The target is a copper-binding protein from Paracoccus.

Target sequence: MNGKFVAIAFLTANMAFSASAQPAPLEELFLKVAAGEDGKPTISQDEFQLSKNEYYRLNFVCAEDAGDTGFQFESVPLLSNSHLRVISIEGQEIHIQGLSFHALQCDEAGTIRFSFYPIRSGTFEFTVQDHEEPANIIRGKFVVE

Starting binder sequence: VINEDYYENYKFRLTVIYRKKDGKIFKLIFLIGSDEEAKEATRKFRKLSKYGEVEITIERRKKKR

Modelled complex:
């Protein structure tokens, strides 16, 4: 009978999404900081395992309850042994290739992130501190192999 | 004190303060080795003024030993 069935098998090559292998993976890393019960900084993890020459993005995430003290991230050792690409502040990207930063600071909840390639093996310390006097400092490390 | 060499060679401290429309404040601190790098960093971060208020401060390193 009349082709009411022009039908199209518009189905779904959807499965082709297995192609998540297409873009080189940028691995997201998360360092979340919040005020603990005593008001001192706490961090979500104190060690990151990385591979040399792989592309990462570190998200420095200040929790909603960070208060007005703010927190500051520093890792000169990691940055001295990496190539930096992009820093993003709440979604606004700045290409910082050729620059190096000392510190990232949030005063309230929000996210600063930067993308980088480690180019040397080693163990590189990072710190997160508040702005008390004396500052409360918590330490961690990046292990690059 | 393992990275003192890197930390001791900078000439300028560049501070970027970015205030979003909702009042949230973020601060970035760069250690800059040359006038040229300071100018380039300033140019790059001034672009944030499209999205909020930006204050960029450059301080020459004061301490000499």

All structures and all gains or losses in binding described here were computed, and none was checked by experiment.

The first variant carried I29L. Ile29, on the binder's second strand, formed backbone hydrogen bonds with the target's His102 and Ala103 and lay against both. Predicted binding was essentially unchanged, and the parent sequence was retained. Leu29 lost the packing with Ala103 but kept the hydrogen bonds, which suggests that backbone pairing mattered more here than side-chain branching.

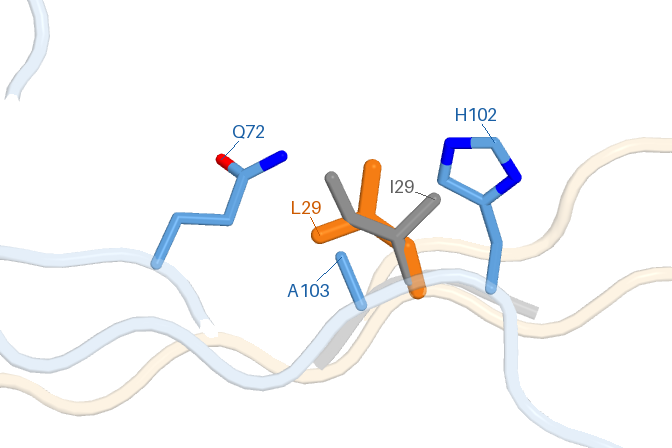
I29L beside the target's Gln72, His102 and Ala103, with the old side chain gray, the new one orange and target residues blue. The close-ups each come from a single predicted structure, whose polar contacts are dashed; only those that persist from model to model count as bonds in the text.

The next variant combined F26H, F30K and Y51W. On the binder's second strand, Phe26 covered the target's Ile89, Glu90, Cys106, Gly110 and Ile112, while Phe30 met Ser100 and Phe101. Tyr51, in the second helix, touched the target's Gln92. This variant underperformed badly in silico. No reliable binding arrangement emerged, so new contacts could not be read. Putting polar side chains on two largely nonpolar patches was a plausible cause, though the edits were not separated.

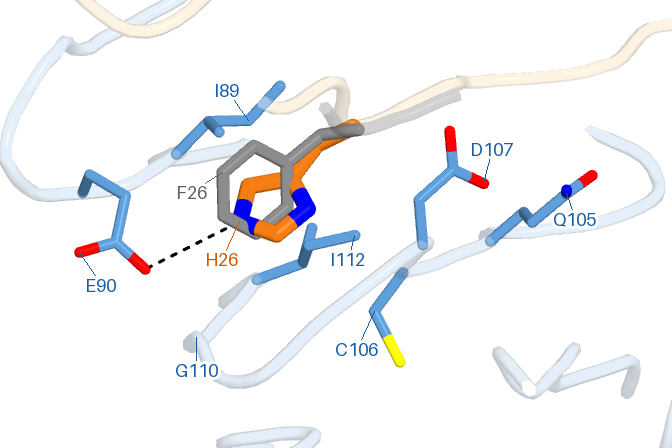
F26H among the target's Ile89, Glu90, Cys106, Gly110 and Ile112.

Y7L altered a tyrosine in the binder's first helix that had no consistent contact with the target. The edit was predicted to impair binding. Leu7 only grazed the target's His102, the binder shifted, and its Ile25 no longer rested against the target's Asp107. The original contacts did not explain why the tyrosine mattered.

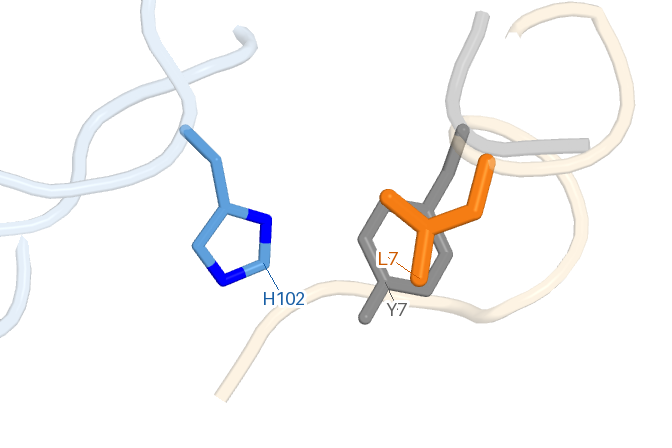
Y7L near the target's His102.

K24N and L28F were tried together on the second strand. The binder's Lys24 had brushed the target's Glu90, Glu108 and Ala109, and Leu28 had nestled against Ile87, Ile89 and Leu104. The result was a poorer predicted binder. Asn24 hydrogen-bonded to the backbone of the target's Ala109, and Phe28 additionally reached Ile112, but the binder's Phe26 lost Cys106 and its Phe45 lost Ile87. The larger ring may have crowded its neighbors, although K24N could also have contributed.

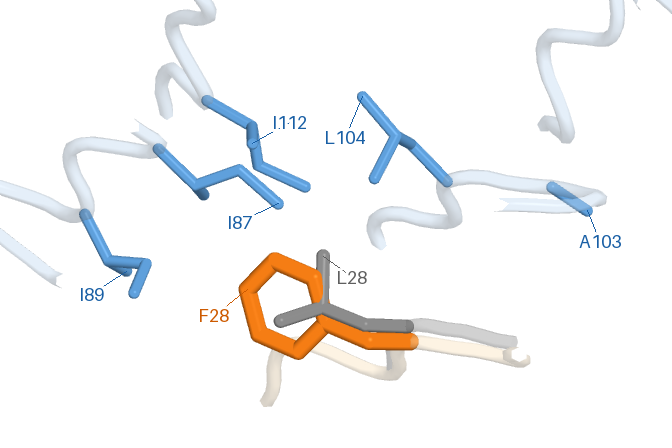
L28F with the target's Ile87, Ile89, Leu104 and Ile112.

Further along that strand came F30M and L31I. The binder's Phe30 lay against the target's Ser100 and Phe101, and Leu31 against His102. The pair outperformed the parent sequence in silico and was carried forward. Met30 kept the same partners, while Ile31 met the target's Ser100 and formed a backbone hydrogen bond with it. The binder's Glu37 also gained contact with Leu99. Isoleucine's branch near the backbone favors strand geometry and may have extended the pairing, but flexible methionine could equally have improved the fit.

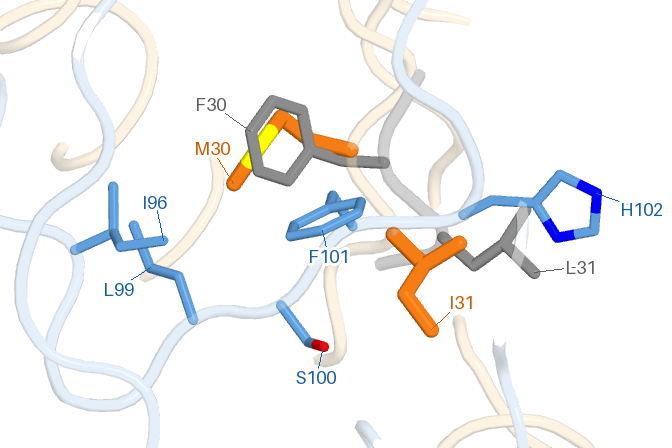
F30M and L31I alongside the target's Leu99, Ser100, Phe101 and His102.

Another variant brought together K27P, E37I and K44R. The binder's Lys27 paired through its backbone with the target's Gln105. In the second helix, Glu37 touched the target's Leu99, and Lys44 lay along Ile94 and His95, hydrogen-bonding to the latter's backbone. These edits were predicted to impair binding severely. Ile37 kept Leu99 and Arg44 added a bond to the backbone of Gln97, but Pro27 met Glu108 instead of pairing with Gln105. The binder moved, and its Tyr7 lost contacts it had by then acquired with the target's Leu79 and Ser80. Proline lacks a backbone NH, making disrupted strand pairing the likeliest explanation.

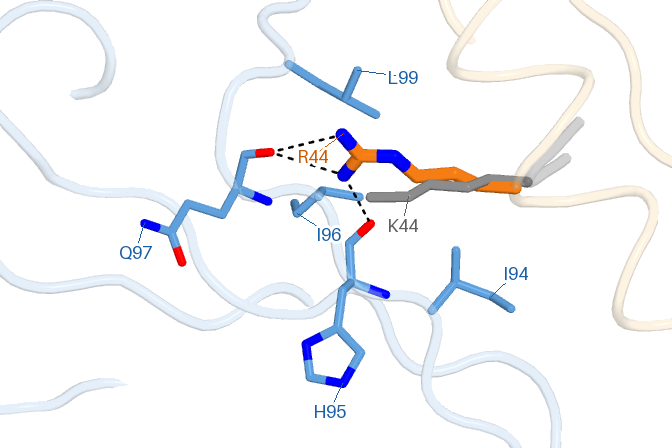
K44R near the target's Ile94, His95, Gln97 and Leu99.

I25R, M30T and E37Q followed. The binder's Ile25 touched the target's Asp107 and paired with its backbone, Met30 contacted Ser100 and Phe101, and Glu37 met Leu99. In silico, the variant underperformed the parent sequence. Arg25 added a salt bridge to Asp107 and Gln37 kept Leu99, but Thr30 no longer reached Ser100, and the binder's Phe45 lost Ile87. An exposed salt bridge often contributes little, and may not have offset a shorter, more polar residue at position 30.

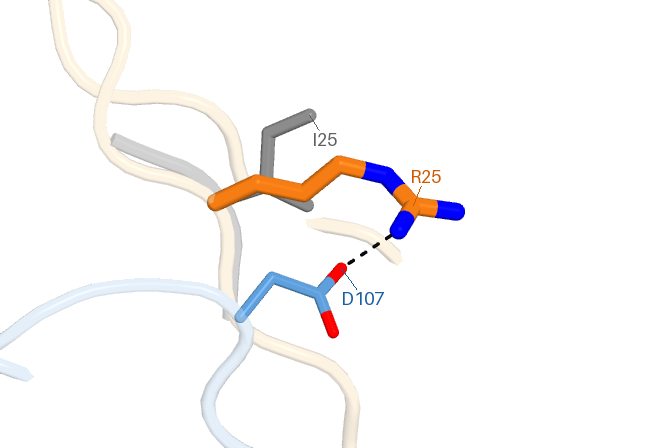
I25R beside the target's Asp107.

I2F and F45L changed two separate regions. Ile2, near the binder's N-terminus, touched the target's Gly98, Leu99 and Ser100, while Phe45, in the second helix, covered Ile87, Ile94 and Ile96. This made a poorer predicted binder. Phe2 found no lasting partner, and Leu45 no longer reached Ile87. Either loss of packing could have accounted for the decline.

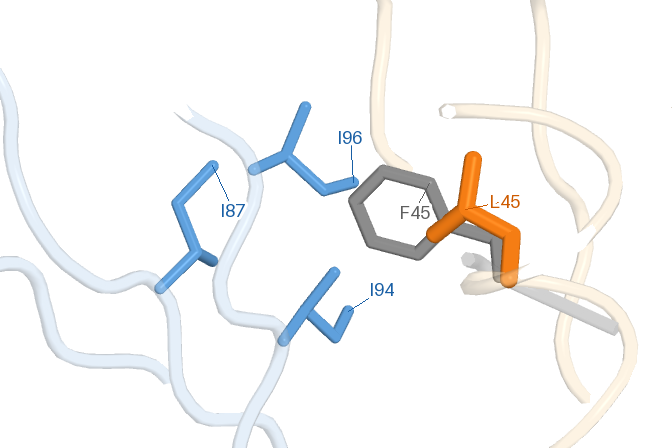
F45L facing the target's Ile87, Ile94 and Ile96.

I29M was paired with A41V. The binder's Ile29 lay against the target's His102 and Ala103 and bonded to their backbones, while Ala41, in the second helix, only skimmed Leu99. Binding was predicted to suffer. Met29 kept the hydrogen bonds but lost its packing with His102. Val41 made fuller contact with Leu99, yet the binder's Lys44 and Phe45 lost packing with His95 and Ile87, respectively. The bulkier valine may have nudged the helix away, though its effect was not isolated.

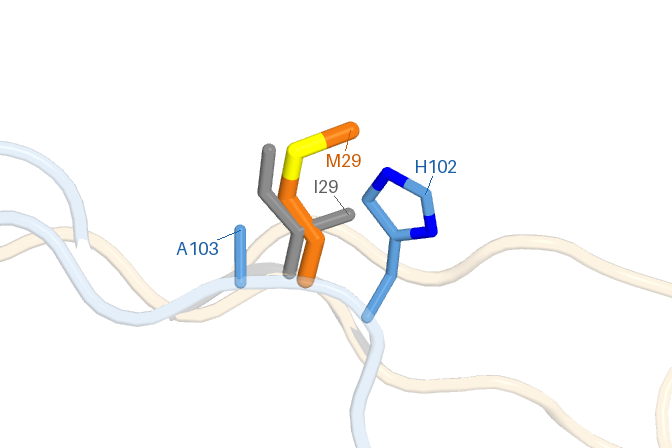
I29M beside the target's His102 and Ala103.

F26H was then tested alone, replacing the binder ring that spanned the target's Ile89, Glu90, Cys106, Gly110 and Ile112. It yielded a much poorer predicted binder. His26 hydrogen-bonded to Glu90 and still touched Ile89, but gave up Cys106, Gly110 and Ile112. The neighboring Ile25 also lost its backbone bond to the target's Asp107. A polar bond apparently could not replace broad nonpolar coverage, and this edit alone might have explained the earlier result with F30K and Y51W.

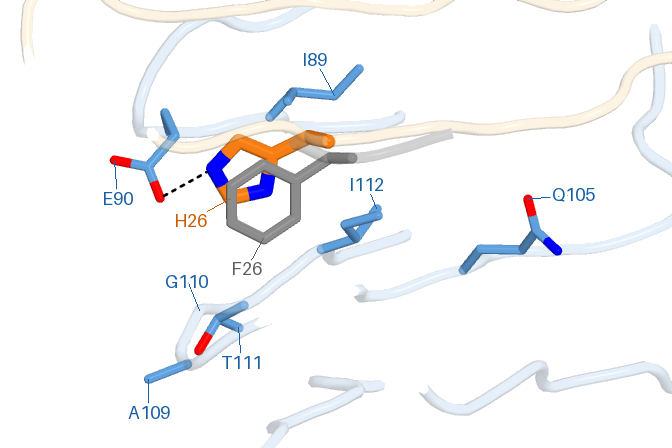
F26H with the target's Ile89, Glu90, Gly110 and Ile112.

The next variant carried I31L and E37S. The binder's Ile31 touched the target's Ser100 and paired with its backbone, and Glu37 rested against Leu99. The combination underperformed in silico. Leu31 returned to His102 without the Ser100 bond, and Ser37 scarcely reached Leu99. The binder's Tyr7 also lost Leu79 and a hydrogen bond to the backbone of Phe101. This was consistent with isoleucine supporting the strand pairing, although E37S shared the uncertainty.

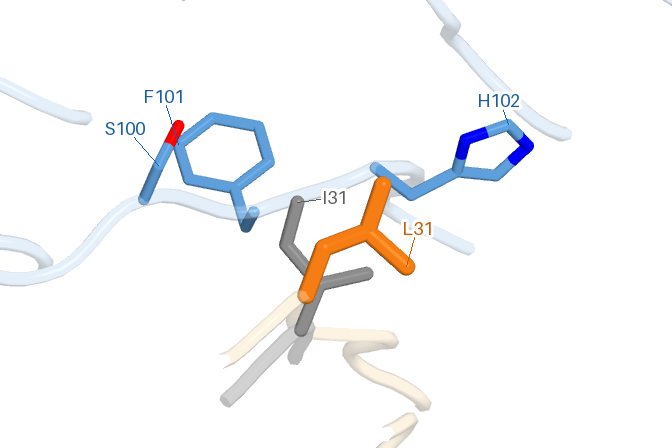
I31L near the target's Ser100, Phe101 and His102.

I31L was also combined with L48G. Ile31 again started out paired with the target's Ser100, while Leu48, in the binder's second helix, lay against Gln92 and Ile94. A large loss of binding was predicted. The binder repositioned, with Leu31 bonding to His102 and Gly48 to the backbone of His95, and its Tyr7 left Leu79 and Ser80. Glycine removes side-chain packing and tends to destabilize helices, which may explain why this variant fared worse than the previous one.

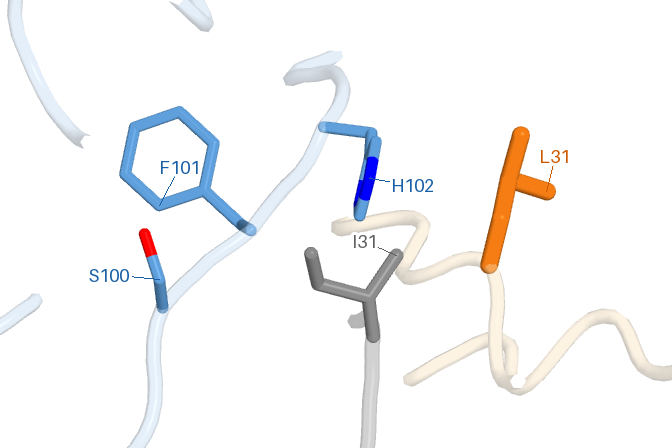
I31L alongside the target's Ser100, Phe101 and His102.

Y6L replaced a tyrosine in the binder's first helix that made only glancing contact with the target's Gly98 and Ser100. The edit was predicted to improve binding, and the variant became the parent sequence. Leu6 settled against Leu99 and Ser100, while the binder's Asn3 gained contact with Ser80 and hydrogen bonds to the backbones of Leu79 and Ser82. Some packing by the binder's Ile2, Glu37 and Lys44 was lost. The smaller aliphatic side chain probably let the helix seat more closely.

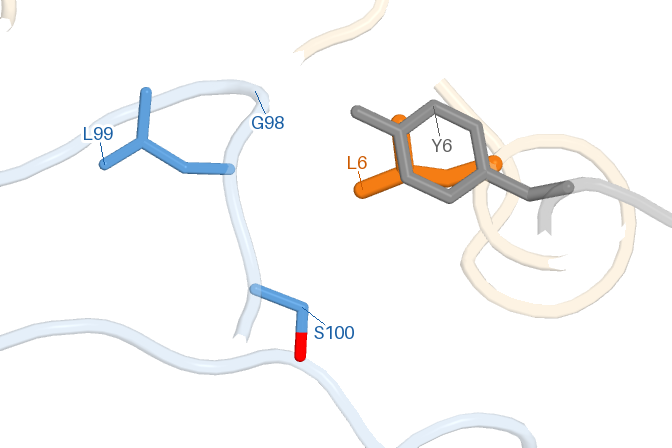
Y6L beside the target's Gly98, Leu99 and Ser100.

Y7W and F26I came next. The binder's Tyr7 now lay among the target's Val76, Leu79, Ser80, Ser100, Phe101 and His102, hydrogen-bonding to Ser100 and the backbone of Phe101. Phe26 still covered the patch around the target's Ile89 and Ile112. The variant underperformed by a wide margin in silico. Trp7 lost Leu79 and the Phe101 bond, and Ile26 retained only Ile112. Tryptophan may have fitted the tyrosine's site poorly, and isoleucine seemed too short for its patch, so nonpolar character alone appeared insufficient.

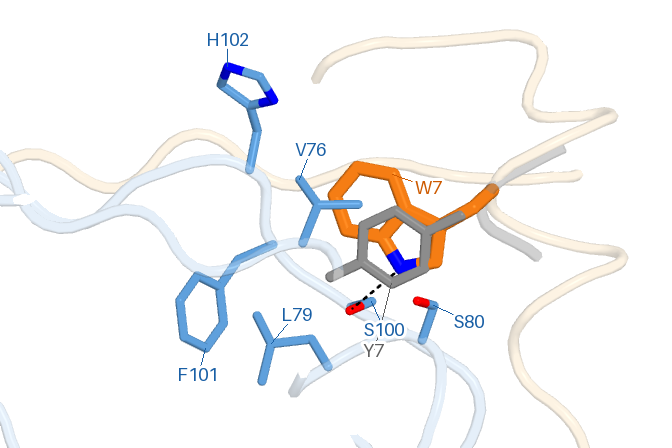
Y7W among the target's Val76, Leu79, Ser80, Ser100, Phe101 and His102.

F26K was a single edit to the same binder ring, which contacted the target's Ile89, Glu90, Cys106, Gly110 and Ile112. It gave a poorer predicted binder. Lys26 formed a salt bridge with Glu90 and still reached the rest of the patch. Its long hydrocarbon stem may explain why the penalty was milder than with histidine, but a flexible, charged chain probably covered this surface less effectively than phenylalanine.

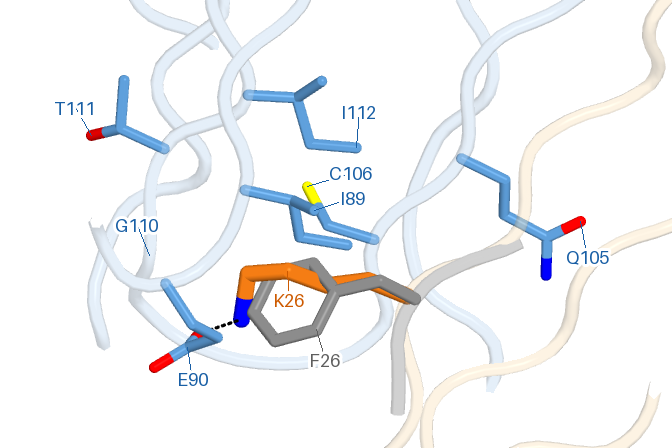
F26K with the target's Ile89, Glu90, Cys106, Gly110 and Ile112.

R13F was tried with L28I. Arg13, on the binder's first strand, lightly touched the target's His102, and Leu28 sat against Ile87, Ile89 and Leu104. In silico the variant was level with the parent sequence, which stayed in place. Phe13 rested on His102 and Ile28 kept leucine's partners, while the binder's Leu6 lost Leu99 and Ser100. Gains and losses may have canceled, and position 28 seemed to tolerate an aliphatic residue of equal size.

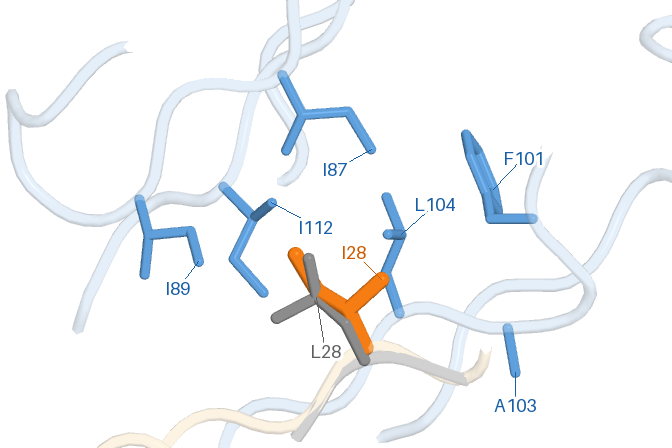
L28I against the target's Ile87, Ile89 and Leu104.

N3S, I32T and E37N were introduced together. The binder's Asn3 touched the target's Ser80 and Ser82 and bonded to the backbones of Leu79 and Ser82. Ile32, on the second strand, met Leu99, and Glu37 met Gly98. This variant was a better predicted binder and became the parent sequence. Ser3 made no persistent contact and Asn37 merely brushed Gln97 and Gly98, but Thr32 kept Leu99 and added a hydrogen bond to the backbone of Gly98. Threonine suits strands and offers a hydroxyl, so it may have helped, though no variant isolated it.

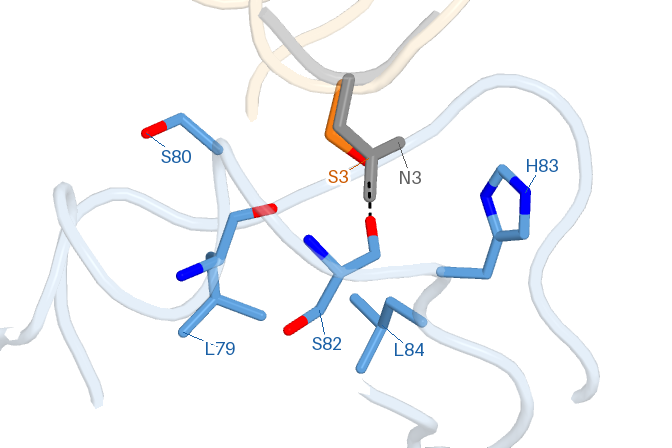
N3S near the target's Leu79, Ser80 and Ser82.

That variant was the best overall, carrying N3S, Y6L, F30M, L31I, I32T and E37N. It far outperformed the starting binder in silico, and its interface was predicted with confidence.

Final binder sequence: VISEDLYENYKFRLTVIYRKKDGKIFKLIMITGSDENAKEATRKFRKLSKYGEVEITIERRKKKR

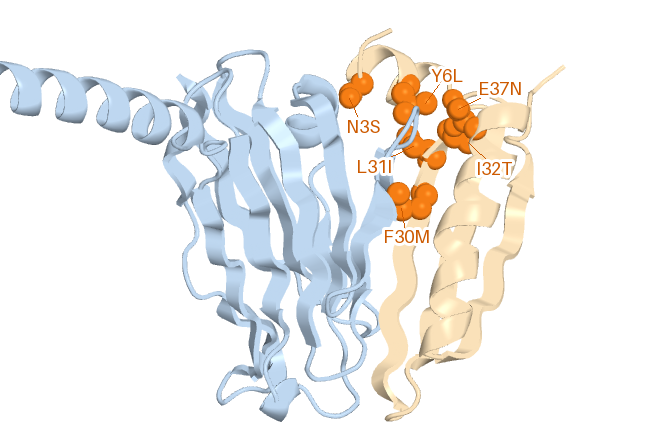
The final complex, with the target pale blue, the binder pale orange and side chains that differ from the start as orange spheres.

For this target, the predictions favor a binder strand whose residues 25, 27, 29 and 31 pair through the backbone with the target's Asp107, Gln105, Ala103, His102 and Ser100. Along that strand they most clearly favor phenylalanine at 26, over the patch around the target's Ile89 and Ile112. Leucine or isoleucine suits 28, facing Ile87, Ile89 and Leu104, and either suits 29. Met30 with Ile31, and Thr32 beside the target's Gly98, are supported as parts of combined edits.

In the binder's helices, the predictions favor leucine at 6 against the target's Leu99 and Ser100, and tyrosine at 7 between Leu79 and Phe101. They also lean toward keeping Ala41 small and retaining Phe45 and Leu48 near the target's Ile94 and Gln92. They disfavor polar or short side chains at 26 and, less certainly, proline in the pairing strand, glycine at 48, extra bulk at 28 and polar residues at 30. A new salt bridge or hydrogen bond generally did not raise predicted binding when it cost nonpolar coverage or strand pairing.